# Editing a minibinder against a YcgN family protein

The target was a YcgN family cysteine cluster protein from Gammaproteobacteria.

Target sequence: MAFWEEKQLHEMSDSEWESLCDGCGLCCLHKLEDIETLEVEFTCVKCRHLDHHRSCEVYEERVNLVEDCLNVRDLDPEYYRWLPESCAYRRIHEQRPLPQWHPLRTGNREVMEKGGYAVGDWAISDRLATPDVDFIVRIKASDS

Starting binder: QRFRIFRFLPPFGDRVFLIRLEDEDGDYVDFVIYVDEDGEHFTEREEQLPNDRVRFALRQLLQ

Predicted structure:
């Protein structure tokens, strides 16, 4: 059986843990939480360190650079609700299957990317964003 | 006129809020509010600070 169907997150090797990331880049979008409902909305503004391949350019240095950086490995599971609904780390914690398009299931990122489940060209770096940009965007639901 | 208050989550930080004022037609105006260590707040768009209802709601939120 697949390791992500049989293991909890804390049981995974470093290699297994890293392979769960689909590379969607959505967790590096700036997010808004409605203070009354606690609903999370994603914005079109991305972290300036998220490169065009949806990888963090400063992965090893981000603890020193950004106090608010969302490092899933160090994130209290109580805050997994801040991760996108499609995130493998969130889904495994919630005992839900990976999306059908997940690279571990399909063998590559092509289905995810063509399906619009990853950060695309619509994202604006937080180096360039201005206050008059309409921030809130609708993230395509990952349904199964 | 109604309003919603959002707080920014990582990676931005928790001292920044977005206030959305909506009318019945679905049009809206957004304000970004910054809060310093002492609880003082300000906006980059000076023209229209939210009215007293918004100020009261922010005070209740920030304590």
């Amino acid at each position: 059986m697949a390791f992500w169907e049989e293991k909890q997150l804390h049981e995974m090797s470093d290699s297994e843990w890293e392979s769960l990331c689909d590379g969607c880049g959505l967790c590096c979008l700036h997010k808004l939480e409605d203070i009354e409902t606690l609903e999370v909305e994603f914005t079109c503004v991305k972290c300036r360190h998220l490169d065009h391949h949806r990888s963090c350019e400063v992965y090893e240095e981000r603890v020193n650079l950004v106090e608010d950086c969302l490092n899933v490995r160090d994130l209290d599971p109580e805050y997994y609700r801040w991760l996108p609904e499609s995130c493998a780390y969130r889904r495994i914690h919630e005992q839900r299957p990976l999306p059908q398009w997940h690279p571990l299931r399909t063998g590559n990122r092509e289905v995810m990317e063509k399906g619009g489940y990853a950060v695309g060209d619509w994202a604006i770096s937080d180096r360039l964003a201005t206050p008059d940009v309409d921030f809130i965007v609708r993230i395509k639901a990952s349904d199964s | 006129q109604r309003f919603r208050i959002f707080r920014f989550l990582p990676p931005f930080g928790d001292r920044v809020f977005l206030i959305r004022l909506e009318d019945e037609d679905g049009d809206y105006v957004d304000f970004v509010i910054y809060v310093d260590e002492d609880g003082e707040h300000f906006t980059e768009r000076e023209e229209q600070l939210p009215n007293d209802r918004v100020r009261f709601a922010l005070r209740q939120l920030l304590q």

All structures were modelled, and every binding outcome is a prediction drawn from the computed interface, not a measurement.

## Round 1

F8L/L9F/P10A/R20L was expected to reduce affinity sharply against the starting design, the first reference. Binder Phe8 had rested against target Leu32 and Phe135, while Leu9 and Pro10 met target Trp82. The variant could not be placed reliably, so disruption of this hydrophobic stretch was only a possible cause.

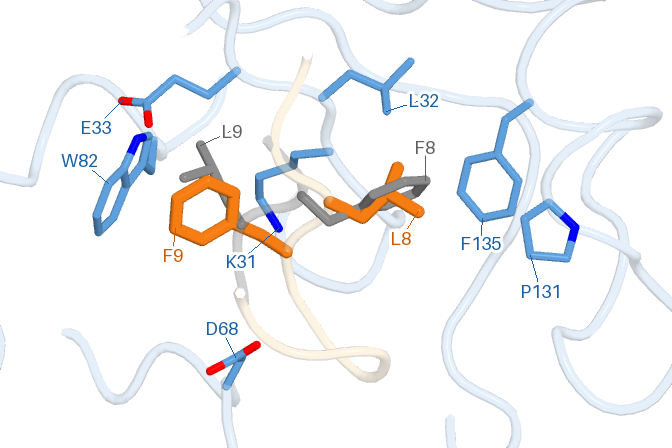
L9F and F8L near target Lys31, Leu32, Trp82 and Phe135, with old side chains gray, new ones orange and target residues blue. Each close-up shows one of several predicted models, with close polar atoms joined by dashes; the discussion ignores those that don't recur across predictions.

## Round 2

R7K/L61A left expected affinity about the same, and the reference stayed. Binder Lys7 kept the backbone hydrogen bond to target Glu33 but lost arginine's salt bridge to it. Both shorter side chains withdrew from target Ile35, suggesting that these side-chain contacts were dispensable here.

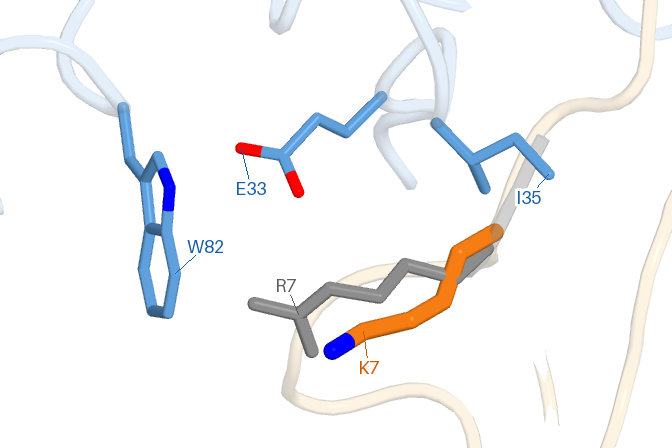
R7K beside target Glu33, Ile35 and Trp82.

## Round 3

For P10V/L18N/Y28E, a large reduction in affinity was expected. Binder Pro10 had touched target Asp68 and Trp82, and Leu18 had covered target Leu32. Polar asparagine may have suited that leucine poorly, but no dependable complex emerged to support the idea.

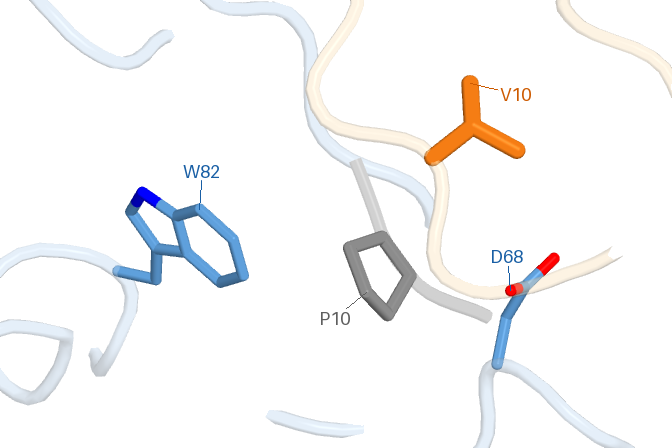
P10V laid onto the earlier pose, near target Asp68 and Trp82.

## Round 4

R7N/G13Q/R20K was also expected to reduce affinity greatly. Binder Arg7 had paired with target Glu33, whereas Gly13 and Arg20 had little or no contact. Asparagine favors strands less than arginine, and replacing glycine can strain a turn, but the uncertain placement left both explanations open.

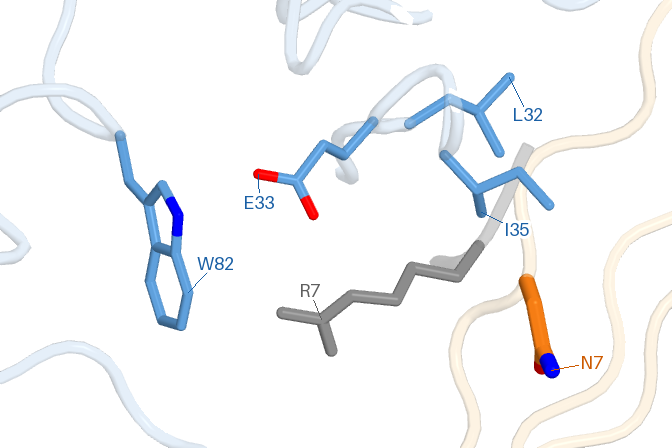
R7N overlaid on the earlier pose, beside target Glu33 and Ile35.

## Round 5

With F6Y/P11N, expected affinity was essentially unchanged, and neither edit was kept. Binder Tyr6 retained phenylalanine's contacts with target Leu32, Glu33 and Asp34 but lost Glu41. In the binder loop, Asn11 exchanged proline's contact with target Val66 for a backbone hydrogen bond to target Asp68. Gains and losses may have cancelled.

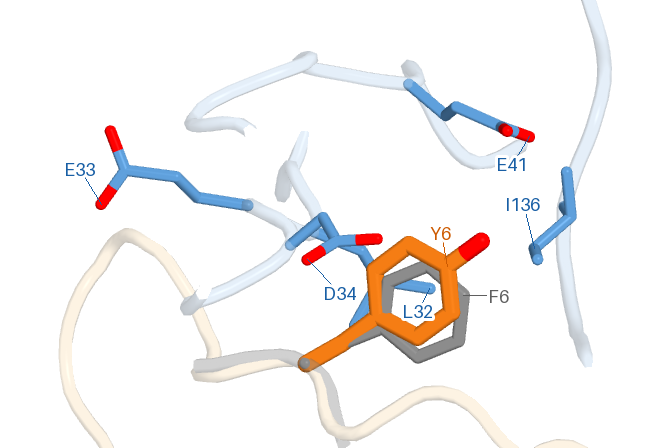
F6Y among target Leu32, Glu33, Asp34 and Glu41.

## Round 6

P10E/F12I/R20K/E44D brought a steep expected drop in affinity. Binder Pro10 had sat by target Asp68, where glutamate could meet charge repulsion, and the Phe12 ring had lain against target His30 and Asp126. With no trustworthy pose, neither edit could be singled out.

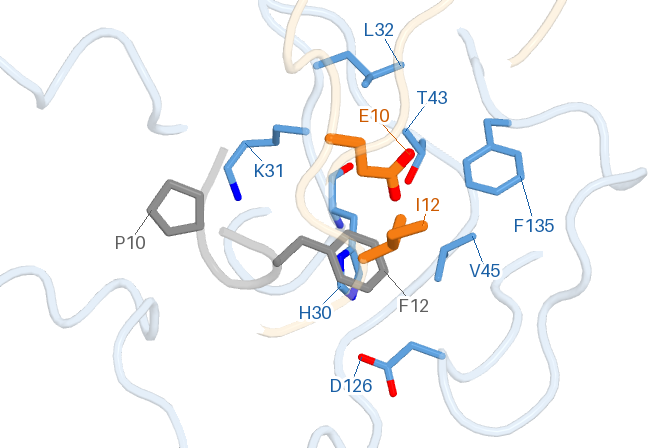
P10E and F12I superimposed on the earlier pose, near target His30, Lys31 and Asp126.

## Round 7

I5Y/R20H was expected to reduce affinity. On the binder's first strand, Tyr5 preserved isoleucine's backbone hydrogen bond and side-chain contact with target Ile35. On the second, His20 lost only arginine's glancing contact with target Ile136. These small differences did not explain the result.

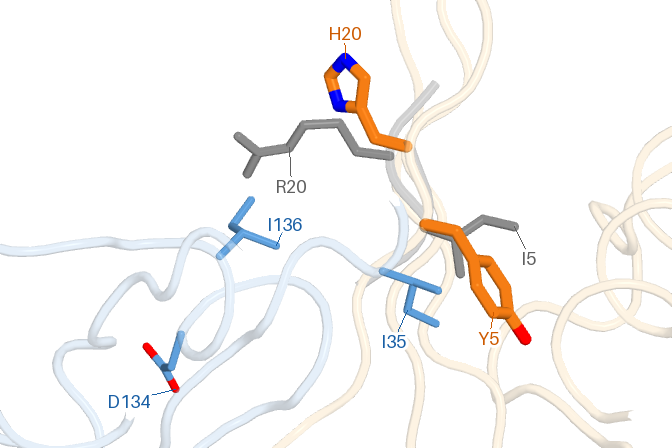
I5Y and R20H with target Ile35, Asp134 and Ile136.

## Round 8

F3L/P11G was expected to enhance affinity and became the reference. Binder position 3 had no lasting target contact with either residue. Gly11 gave up proline's contact with target Val66 and only grazed target Asp68.

The pose shifted: binder Pro10 moved from target Trp82 to His30, Phe12 moved from target His30 to Pro131, and Val32 reached target Asp132. Glycine's flexibility may have let the loop resettle, although its effect was not separated from that of F3L.

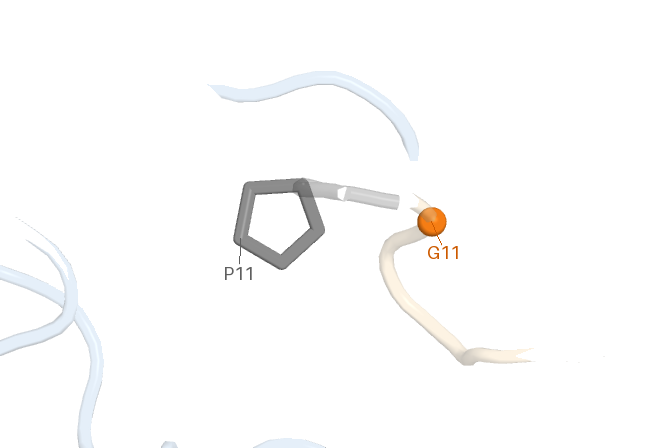
P11G, with the old binder laid onto the new pose and no target residue close enough to draw.

## Round 9

Affinity was expected to improve again with L9I/L18Y/D30N/F31W, which became the reference. Like the leucine before it, binder Ile9 formed a backbone hydrogen bond with target Lys31 and touched target Glu33 and Trp82. Tyr18 still covered target Leu32, Asn30 lost aspartate's salt bridge to target Arg138, and Trp31 made no stable contact. Nothing in these contacts accounted for the gain.

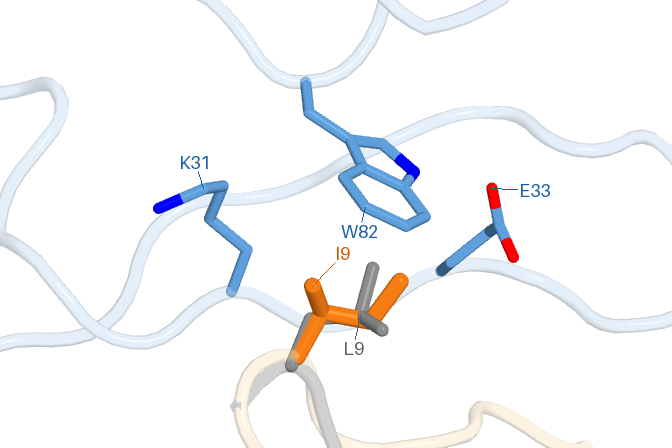
L9I against target Lys31, Glu33 and Trp82.

## Round 10

P10Q/V29T/V32I was expected to enhance affinity further and was carried forward as the reference. Binder Pro10 had simply leaned on target His30 and Asp68. Gln10 made a backbone hydrogen bond to target His30, hydrogen-bonded to target Lys31 and the Asp68 backbone, and reached target Leu70. Unlike proline, glutamine has a backbone NH and a side-chain amide, which plausibly suited this polar patch.

On the binder's third strand, Ile32 added target Val133 to valine's contacts with Pro131 and Asp132, while Thr29 stayed clear of the target. Binder Phe12 also gained target His30 and Thr130. No edit could take sole credit.

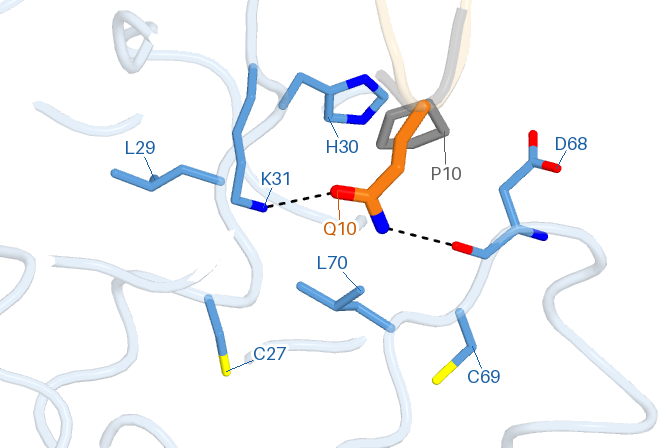
P10Q among target His30, Lys31, Asp68 and Leu70.

## Round 11

Relative to this new reference, F6L/R7Q/I32L was expected to reduce affinity substantially. Binder Leu6 kept phenylalanine's partners with a smaller surface. Gln7 lost the salt bridge to target Glu33 and contact with target Ile35, and binder Leu32 no longer reached target Val133. Binder Arg20 also lost a salt bridge to target Glu41. Since round 2 had tolerated similar losses at position 7, those alone seemed an unlikely explanation.

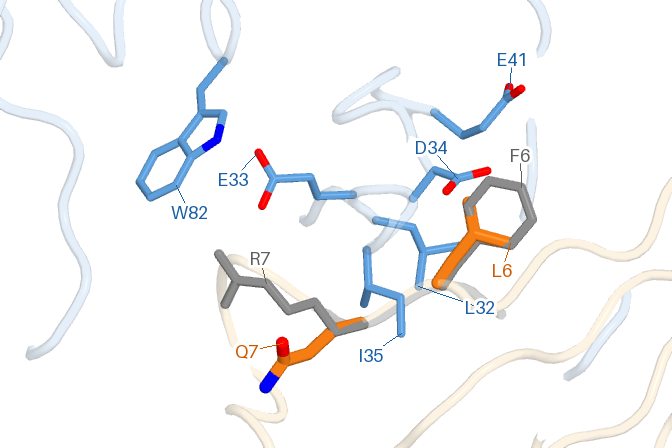
F6L and R7Q along target Leu32, Glu33, Asp34 and Ile35.

## Round 12

A large expected loss of affinity followed I5V/F8I/I32F. Binder Val5 maintained its contacts with target Ile35, but Ile8 lost target Phe135 and only brushed target Leu32. Binder Phe32 traded target Asp132 and Val133 for Phe135, keeping Pro131. Removing one ring and adding another probably disturbed the hydrophobic fit.

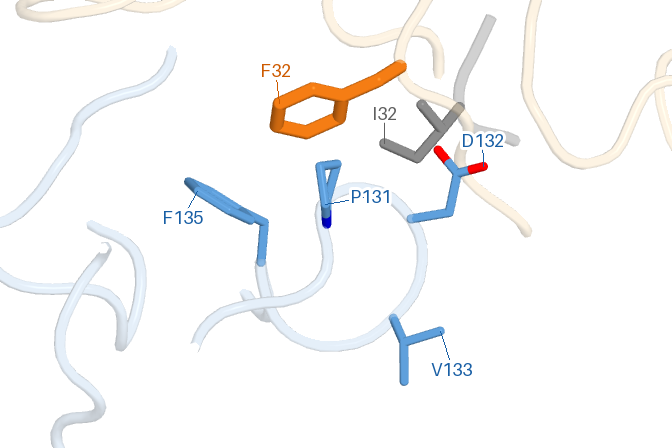
I32F near target Pro131, Asp132, Val133 and Phe135.

## Round 13

R2N/Q10P/W31F/I32A was expected to reduce affinity considerably. Restoring binder Pro10 removed glutamine's hydrogen bonds to target His30, Lys31 and Asp68. Binder Ala32 gained a backbone hydrogen bond to target Asp132 but lost Val133, while positions 2 and 31 had only marginal contacts. The result fitted a role for Gln10 and Ile32 without separating them.

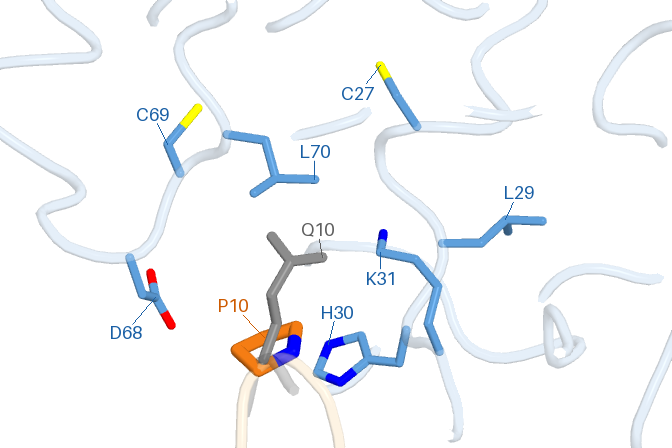
Q10P beside target His30, Lys31, Asp68 and Leu70.

## Round 14

With F6Y/F8L/F12G/R45K, expected affinity fell far below the reference. Binder Phe12 had contacted target His30, Ala129, Thr130, Pro131 and Phe135, and glycine lost them all. In the shifted pose, Tyr6 swapped target Glu41 for Ile139, Leu8 kept phenylalanine's partners, and Lys45 lost a faint contact. The missing Phe12 ring was a likely, though unisolated, cause.

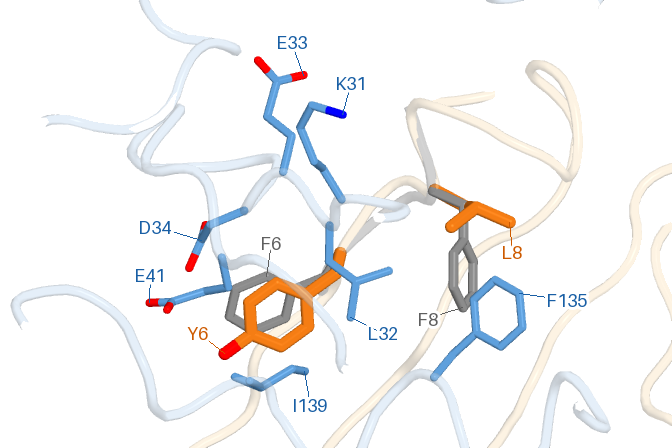
F6Y and F8L near target Leu32, Glu41, Phe135 and Ile139.

## Round 15

R4Y/I9M/Q10H/R20L was expected to reduce affinity by a wide margin. Binder Tyr4 lost arginine's salt bridges to target Asp34 and Glu39, and Leu20 lost the one to target Glu41. His10 kept the hydrogen bond to target Lys31 but not those to His30 and Asp68. The pose moved, and Met9's added contacts with target Leu32 and Val40 apparently could not offset the polar losses.

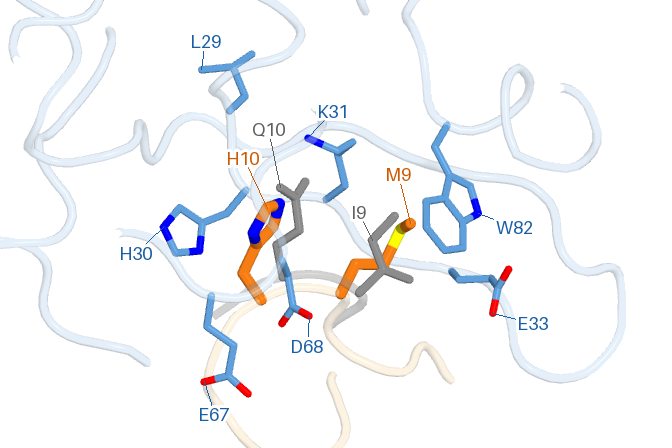
I9M and Q10H near target His30, Lys31, Asp68 and Trp82.

## Round 16

For I5L/P50I/N51S, the expected reduction in affinity was large. Binder Leu5 preserved isoleucine's contacts with target Ile35, positions 50 and 51 remained off the interface, and binder Arg53 gained a salt bridge to target Glu36. The contacts did not explain the loss, although removing proline and asparagine around the start of the binder's helix may have unsettled its fold.

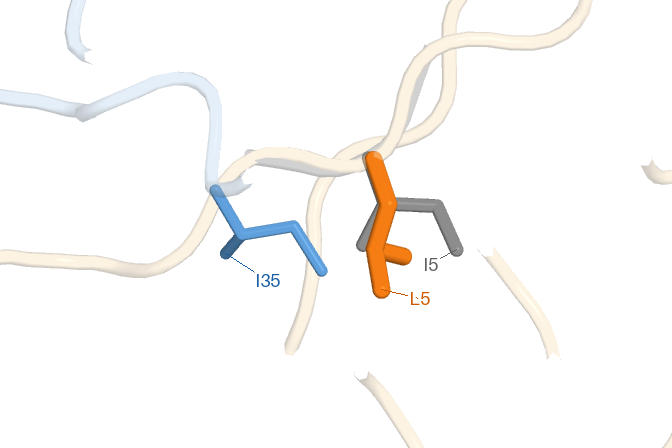
I5L next to target Ile35.

## The final design

The best design came from round 10 and carried F3L/L9I/P10Q/P11G/L18Y/V29T/D30N/F31W/V32I. Its modelled interface was confident, and it was expected to enhance affinity greatly over the start.

Final binder: QRLRIFRFIQGFGDRVFYIRLEDEDGDYTNWIIYVDEDGEHFTEREEQLPNDRVRFALRQLLQ

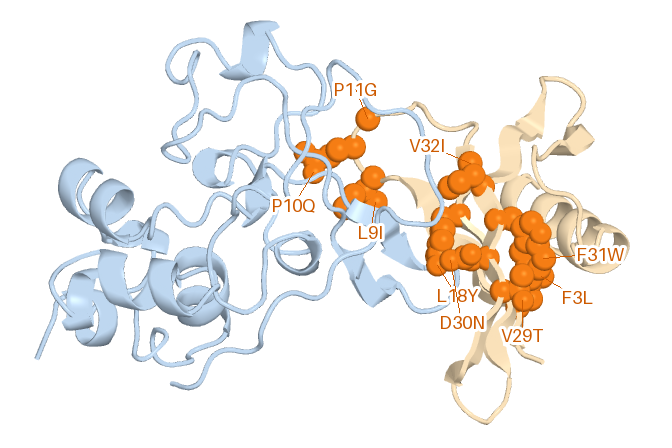
The final complex, with the target pale blue, the binder pale orange and side chains that differ from the start as orange spheres.

## What the predictions favored

The predictions favored a binder strand running alongside the target, with the backbones of Ile5, Arg7 and Ile9 hydrogen-bonded to target Ile35, Glu33 and Lys31. Binder Arg4 and Arg20 supplied positive charge for target Asp34, Glu39 and Glu41, while position 7 tolerated lysine in the starting design.

Aromatic binder residues Phe6, Phe8 and Tyr18 covered target Leu32, and aliphatic Ile9 met target Trp82. The favored loop combined hydrogen-bonding Gln10 by target Lys31 and Asp68, flexible Gly11, and a Phe12 ring against target His30, Pro131 and Phe135. Binder Ile32 offered branched bulk to target Pro131 and Val133.

The predictions argued against shrinking Phe8 or Phe12, replacing Ile5, Gln10 or Ile32, and removing Arg4 or Arg20. Because edits always came in groups, these preferences were inferences from combinations.